The target is a bacterial DUF3261 domain-containing protein, and the sequence here may be a single domain of it. The site lies mainly on β-strands, where exposed leucines sit among polar and charged side chains.

Target sequence: MFRLSFCLCVLLVGCATQAPPAPVAAADTLPPLRLSPASLGRSLSLQQRLTFLADGRQRSVEALLEADPQQVQLLVLAMGQTGSRLRWDGQTLQEQRAAWLPPQVQGARVLDDLQLSLWPAPAIQAALPAGWQLQADGDHRVLSHDGQPRWTMQRLAADTIRLDNLVQGYQLTIETAAEAVPSDVPAQ

The starting design is a 68-residue minibinder: MVKFSRRFYKRILRYIKKFFKGYMDEEDEKELEEAEEYLNSDEYDSESMLEILAFLQGKLYFKKYYLN

Here is the predicted structure of the unmutated complex.
Amino acid sequence: MFRLSFCLCVLLVGCATQAPPAPVAAADTLPPLRLSPASLGRSLSLQQRLTFLADGRQRSVEALLEADPQQVQLLVLAMGQTGSRLRWDGQTLQEQRAAWLPPQVQGARVLDDLQLSLWPAPAIQAALPAGWQLQADGDHRVLSHDGQPRWTMQRLAADTIRLDNLVQGYQLTIETAAEAVPSDVPAQ
Amino acid sequence: MVKFSRRFYKRILRYIKKFFKGYMDEEDEKELEEAEEYLNSDEYDSESMLEILAFLQGKLYFKKYYLN
Repeated sequence: MFRLSFCLCVLLVGCATQAPPAPVAAADTLPPLRLSPASLGRSLSLQQRLTFLADGRQRSVEALLEADPQQVQLLVLAMGQTGSRLRWDGQTLQEQRAAWLPPQVQGARVLDDLQLSLWPAPAIQAALPAGWQLQADGDHRVLSHDGQPRWTMQRLAADTIRLDNLVQGYQLTIETAAEAVPSDVPAQ
Repeated sequence: MVKFSRRFYKRILRYIKKFFKGYMDEEDEKELEEAEEYLNSDEYDSESMLEILAFLQGKLYFKKYYLN
């Protein structure tokens, strides 16, 4: 009886790797993305309205994003006040966050959501830890852990995306203002 | 502390002008012009500029979305 169990125990020990699957990051949080500014492959200057929906509460803020090969800068404004200032240069993330900003609006999380939405899929996939996969097409992205969706994005219109953080339980609608037109013209 | 460049603030001013076109009265346009003059002046201070821009955007945002 134990002789067969011993062989099975050896196989189980061989399958029980010393590398823990990153289950804490996978189960309870999304992996933080800190993609190099250069891996965007272009420069961006966007004004966006961010609408967070969590637990039936809706909060909207304005975000001004500038990205070039050397850095990503993010300014979050709400109600005529500075809520968050963030600079990511590929090595150091600096943030000053006002205490009055709603908990759903965290600059580092917004940066990760923007990178997941805007960076090339190959650059994202190259940075993902083991067990995480990104599926992407032109209008849709799904970040999964072991086949289970954890974060999704879909393009609702040329200037509008909706994303869902299924781990932290919020939806974020991102509306990008067109630089040339104040009306609801589809974005660039 | 995160500080933004003059170039960043110039881009924000361009967005404000375009995005809120049609929602600005004569006073608003004057304030925006004064903000541009301040940005280009020797008295320029990055923190003061950020406060000015946050106020302008917040006021114009209110006009666009809450006043017809």

The binder meets the site through its N-terminal loop and helices 1 and 3. All structures and outcomes here come from computed models of the interface, with nothing measured. Each variant is made from, and compared with, the working design, meaning the best one so far.

Problem: In helix 1, binder Tyr15 rests against target Gln47, while Lys64 in helix 3 has no lasting contact with the target. What does Tyr15→Glu/Lys64→Asp do?

Solution: Predicted affinity is far lower, and the binder can no longer be placed reliably. The added negative charge may be unwelcome near acidic target residues such as Glu179, but neither substitution can be blamed alone.

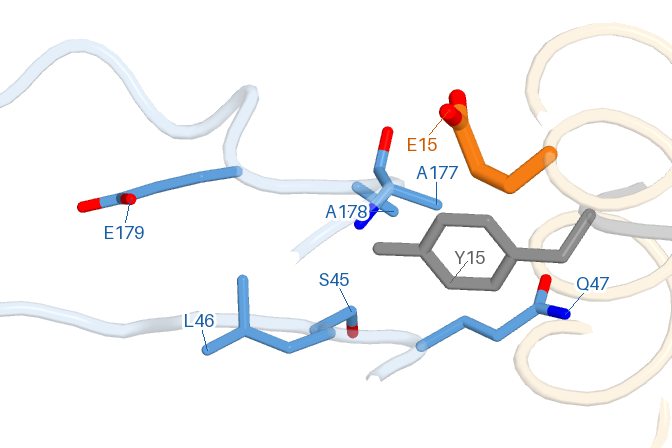
Tyr15→Glu, with the old side chain in gray, the new one in orange, and target residues including Gln47, Ala178 and Glu179 in blue. Throughout, dashed lines are the polar contacts of just the one model drawn; a bond that most other predictions lack is treated as absent in the text.

Problem: Binder Lys18, also in helix 1, lies against target Glu179. How does Lys18→His fare?

Solution: Predicted affinity is essentially unchanged. Histidine keeps the contact and hydrogen-bonds to Glu179, while binder Arg11 stops packing against target Glu66. Either side chain seems to serve, and Lys18 stays.

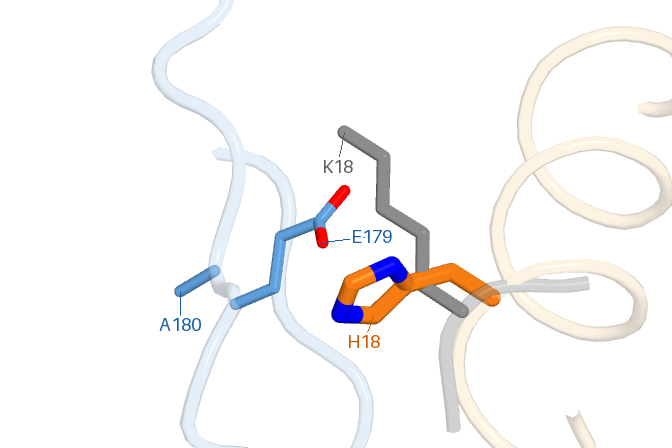
Lys18→His beside target Glu179 and Ala180.

Problem: Suppose the binder ring that leans on target Gln47 gives way to a small, neutral amide. What follows from Tyr15→Asn?

Solution: Predicted affinity is far higher, and this becomes the working design. Asn15 hydrogen-bonds to target Gln47 and to the backbone of target Ala178. The binder repositions, its Lys3 backbone gaining a hydrogen bond to target Gln73, while its Met1 gains contacts and its Val2 loses some. A short amide probably lets helix 1 settle where it can link the target's strand and loop.

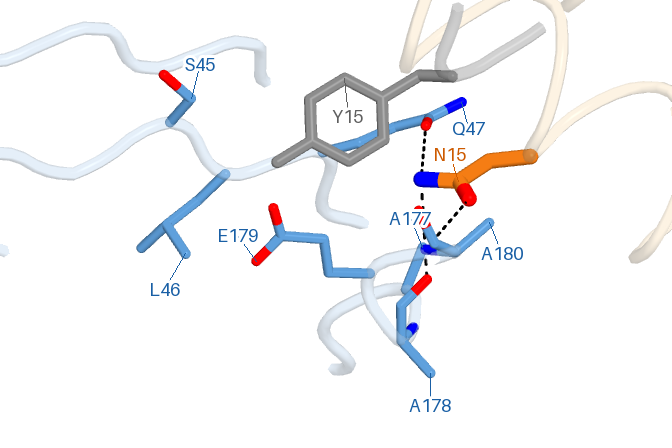
Tyr15→Asn among target Ser45, Gln47, Ala177 and Ala178.

Problem: Binder Asn15 now bridges target Gln47 and Ala178. What happens with Asn15→Gln, the same amide on a chain one carbon longer?

Solution: The variant has much lower predicted affinity. Gln15 hydrogen-bonds instead to the side chain and backbone of target Ser45, the pose moves, and binder Lys3 loses its bond to target Gln73. Since the chemical group is the same, its reach is the likely issue.

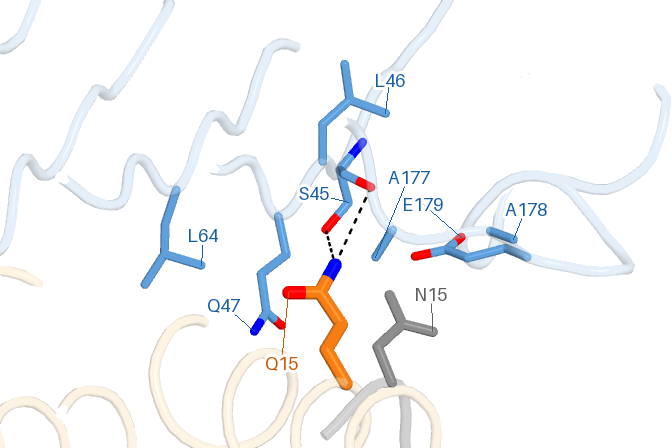
Asn15→Gln with target Ser45, Gln47 and Ala178.

Problem: Binder Arg7 in helix 1 makes no consistent contact with the target. Does Arg7→Lys matter?

Solution: Predicted affinity stays level, and Arg7 is retained. Lysine finds no partner either, and it preserves the charge, so the interface presumably sees little difference.

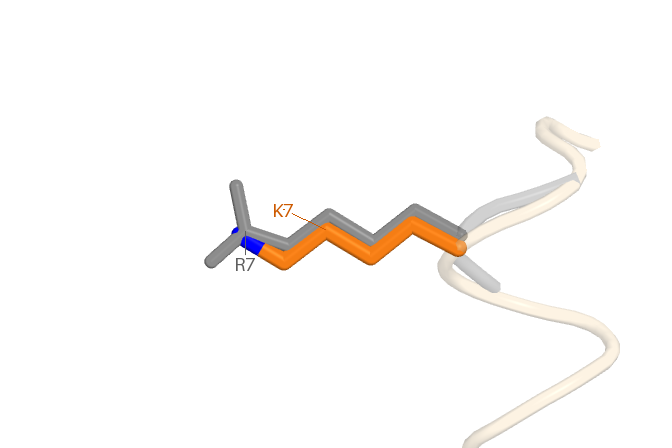
Arg7→Lys, with no target residue near enough to draw.

Problem: From helix 1, binder Ile12 presses against target Gln47 and Leu64. What is the effect of Ile12→Thr?

Solution: It lowers predicted affinity. Threonine still meets Leu64 but misses Gln47, and as the binder shifts, its Phe4 loses contact with target Leu64. The smaller, more polar side chain probably fills this space less well.

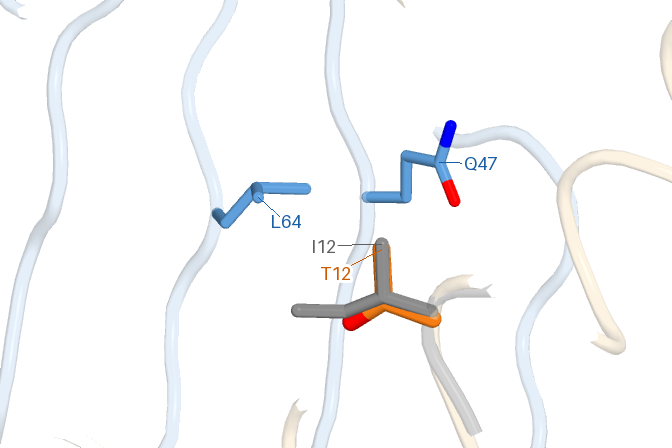
Ile12→Thr near target Gln47 and Leu64, with the earlier binder overlaid on the new pose.

Problem: Binder Leu13 has no regular target partner, and its helix 1 neighbour Arg14 only grazes target Ala180. What comes of Leu13→Phe/Arg14→Lys?

Solution: Predicted affinity is higher, and both substitutions enter the working design. Neither new residue holds a target contact. Instead, in helix 3, binder Glu51 packs against and hydrogen-bonds to target Thr82, and binder Phe55 forms a backbone-to-backbone hydrogen bond with target Gly80. The effect may be indirect, through the arrangement of the helices, and cannot be assigned to either substitution.

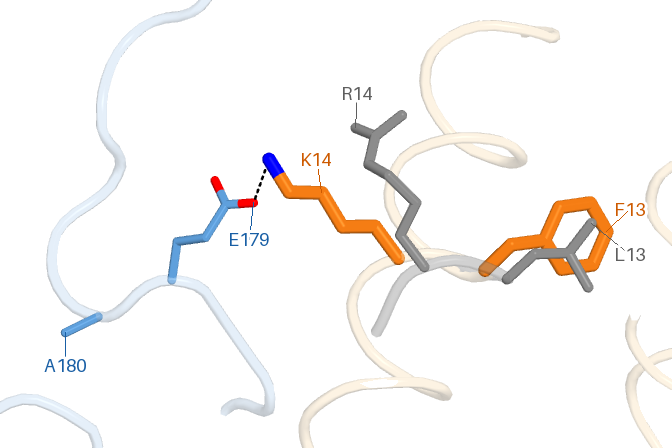
Leu13→Phe/Arg14→Lys with target Glu179 and Ala180.

Problem: Binder Ile12 still contacts target Gln47 and Leu64, and Lys14 has no steady partner. Where does Ile12→Thr/Lys14→Glu rank?

Solution: This pair gives lower predicted affinity. Thr12 keeps only Leu64, Glu14 does not engage the target, and the pose changes. The result resembles Ile12→Thr alone, so threonine may be enough to explain it, leaving the role of the charge reversal uncertain.

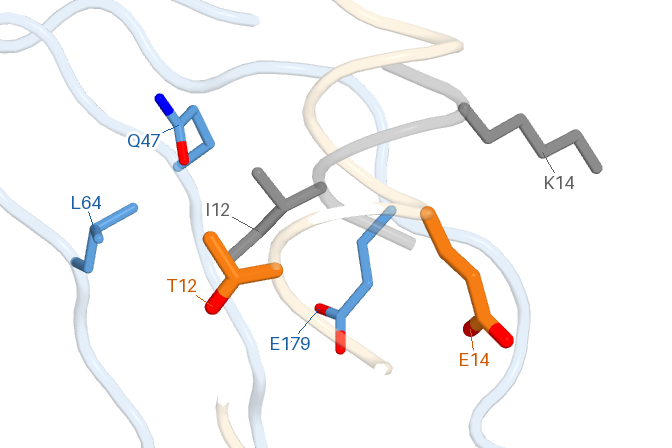
Ile12→Thr/Lys14→Glu with target Gln47, Leu64 and Glu179.

Problem: Consider Ile12→Tyr/Phe55→Tyr. Binder Ile12 sits on target Gln47 and Leu64, and the backbone of Phe55 bonds to that of target Gly80. How do the tyrosines compare?

Solution: Predicted affinity is far lower. Tyr12 reaches target Leu64, Leu75 and Leu77 but leaves Gln47, while Tyr55 merely brushes Gly80. The binder moves, and its Met1 loses several contacts. A bulky ring at position 12 may displace the helix even as it touches more leucines, though either substitution could be responsible.

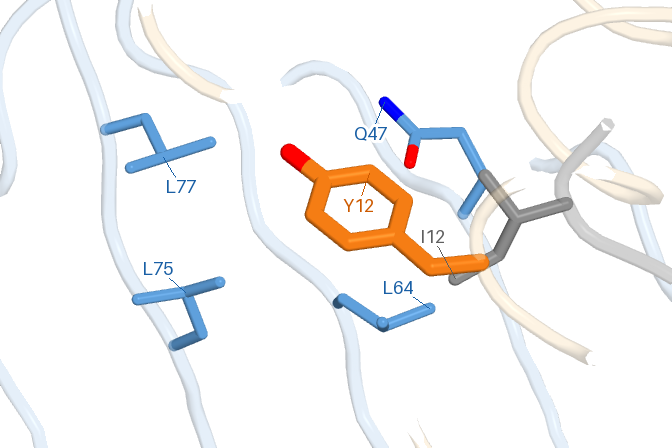
Ile12→Tyr among target Gln47, Leu64, Leu75 and Leu77.

Problem: In helix 3, binder Ala54 touches target Gln81. What does Ala54→Tyr bring?

Solution: The result is much lower predicted affinity, with no trustworthy pose to inspect. The helix probably passes so close to the target here that a methyl group fits and an aromatic ring cannot.

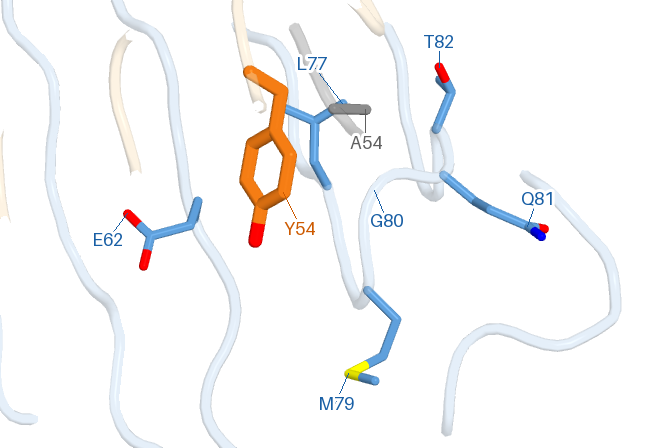
Ala54→Tyr near target Leu77, Met79, Gly80 and Gln81.

Problem: Binder Gln57 in helix 3 hydrogen-bonds to target Gln47, while Lys14 lacks a stable contact. What should we expect of Lys14→Glu/Gln57→Arg?

Solution: Predicted affinity drops sharply. Arg57 keeps the hydrogen bond and adds a salt bridge to target Glu62, yet the binder shifts and its Met1 loses target Arg85, Leu86 and Gln94. Accommodating a long, charged side chain may cost more than the salt bridge returns, although Glu14 could also contribute.

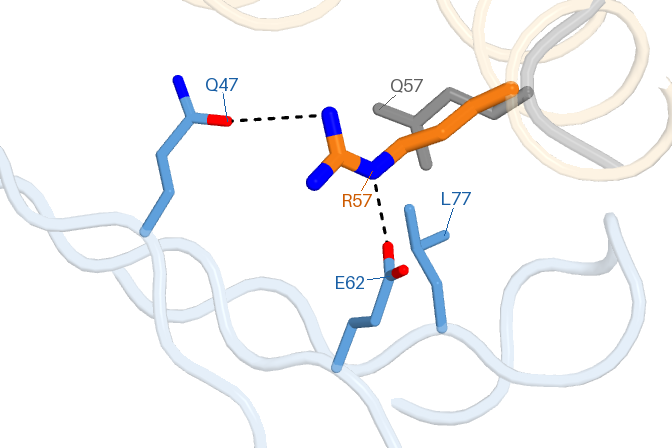
Gln57→Arg with target Gln47, Glu62 and Leu77, the earlier binder superimposed on the new pose.

Problem: Binder Arg7 still has no persistent target contact. With Phe13 and Lys14 in place, what does Arg7→Lys do?

Solution: Again there is no appreciable change in predicted affinity. Lys7 also fails to engage, suggesting that either basic residue is tolerated, and the working design keeps arginine.

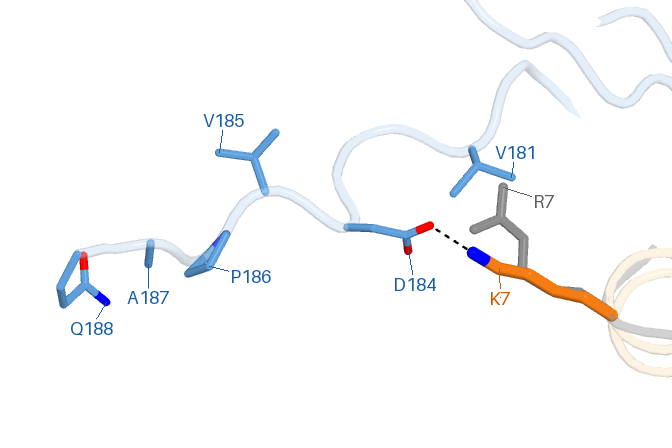
Arg7→Lys with target Val181 and Asp184 through Gln188.

Problem: Gln57→Leu puts a hydrocarbon side chain where the binder hydrogen-bonds to target Gln47. How does that trade work out?

Solution: Predicted affinity is higher, and Leu57 joins the working design. It nestles against target Leu64 and Leu77, while binder Tyr61 gains a hydrogen bond to target Gln47 and binder Phe19 meets target Ala177. Binder Asn15 loses its own bond to Gln47, and Ile12 eases away from Leu64. Covering the exposed leucines with a compact nonpolar group likely outweighs those losses.

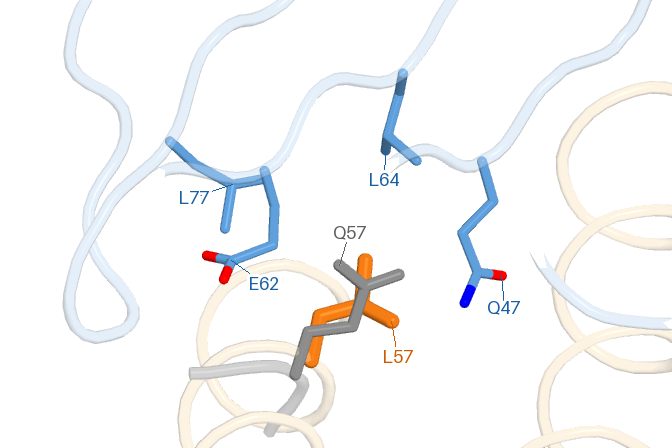
Gln57→Leu among target Gln47, Glu62, Leu64 and Leu77.

Problem: Binder Ile12 now only skims target Leu46, Gln47 and Leu64. What about the longer, more flexible side chain of Ile12→Met?

Solution: Predicted affinity comes out lower. Met12 does pack against Leu64, but binder Phe4 loses target Leu64 and Glu66. Taken with the threonine and tyrosine variants, this suggests that isoleucine's size and shape suit the surrounding interface, even when its own contacts are light.

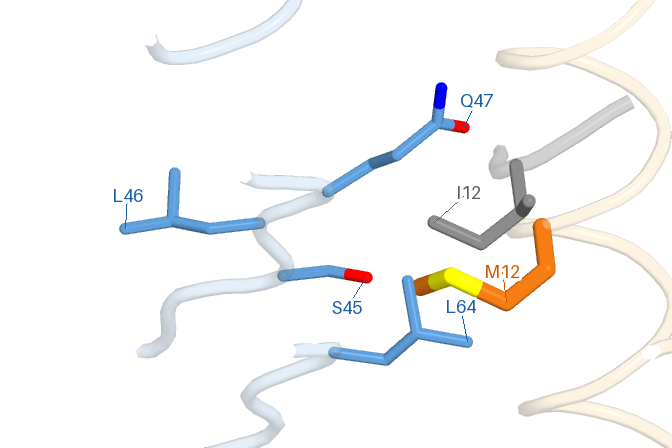
Ile12→Met with target Ser45, Leu46, Gln47 and Leu64.

Problem: Binder Asn15 lies against target Ala178, and Leu57 against target Leu64 and Leu77. What results from Asn15→Arg/Leu57→Tyr?

Solution: Predicted affinity is far lower. Arg15 contacts target Ser45 and Gln47 and hydrogen-bonds to the Ser45 backbone, while Tyr57 spreads across target Gln47, Glu62, Leu64 and Leu77. The pose changes, and binder Lys3 loses its bond to target Gln73. This echoes Asn15→Gln and hints that excess length at position 15 misaligns the binder, but the tyrosine may share the cost.

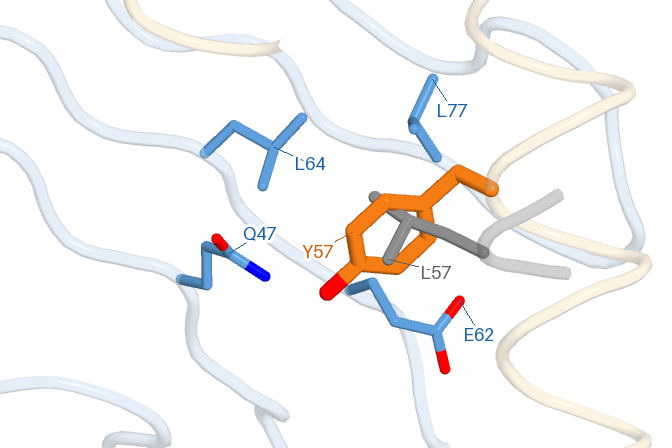
Leu57→Tyr among target Gln47, Glu62, Leu64 and Leu77.

The best design overall carries Leu13→Phe/Arg14→Lys/Tyr15→Asn/Gln57→Leu, and its predicted affinity is far higher than that of the start.

Its sequence: MVKFSRRFYKRIFKNIKKFFKGYMDEEDEKELEEAEEYLNSDEYDSESMLEILAFLLGKLYFKKYYLN

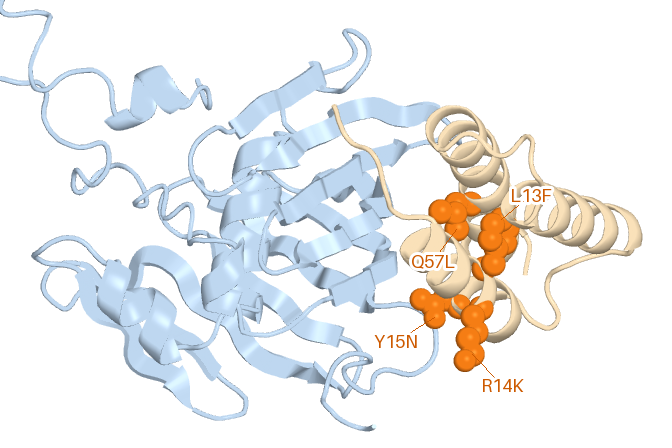
The whole final complex, with the target in pale blue, the binder in pale orange, and side chains that differ from the start as orange spheres.

What, then, does this target want from a binder? The predictions favor nonpolar cover for target Leu64, Leu75 and Leu77, supplied by binder Phe4, Phe8, Leu50 and Leu57. Polar contacts surround that patch in the confidently modelled final complex. Binder Lys3 and Ser5 hydrogen-bond to target Gln73 and Glu66, respectively, and binder Lys18 and Glu47 form salt bridges with target Glu179 and Arg85. Binder Tyr61, Tyr65 and Tyr66 gather around target Arg49, and Met1 and Val2 lie over the strands around target Arg85. Most of these positions are never varied, so their importance is inferred from contacts.

Among the varied binder positions, the predictions favor a short neutral amide at 15, leucine at 57, isoleucine at 12 and a small residue at 54. Phe13 and Lys14 help as a pair, while lysine at 7 and histidine at 18 make little difference. They argue against longer side chains at 15 and a large ring at 54 and, less certainly because the substitutions come in pairs, against an acid at 15, tyrosine at 12, and arginine or tyrosine at 57. A side chain that gains contacts can still lower predicted affinity, so judge it by how the whole binder sits.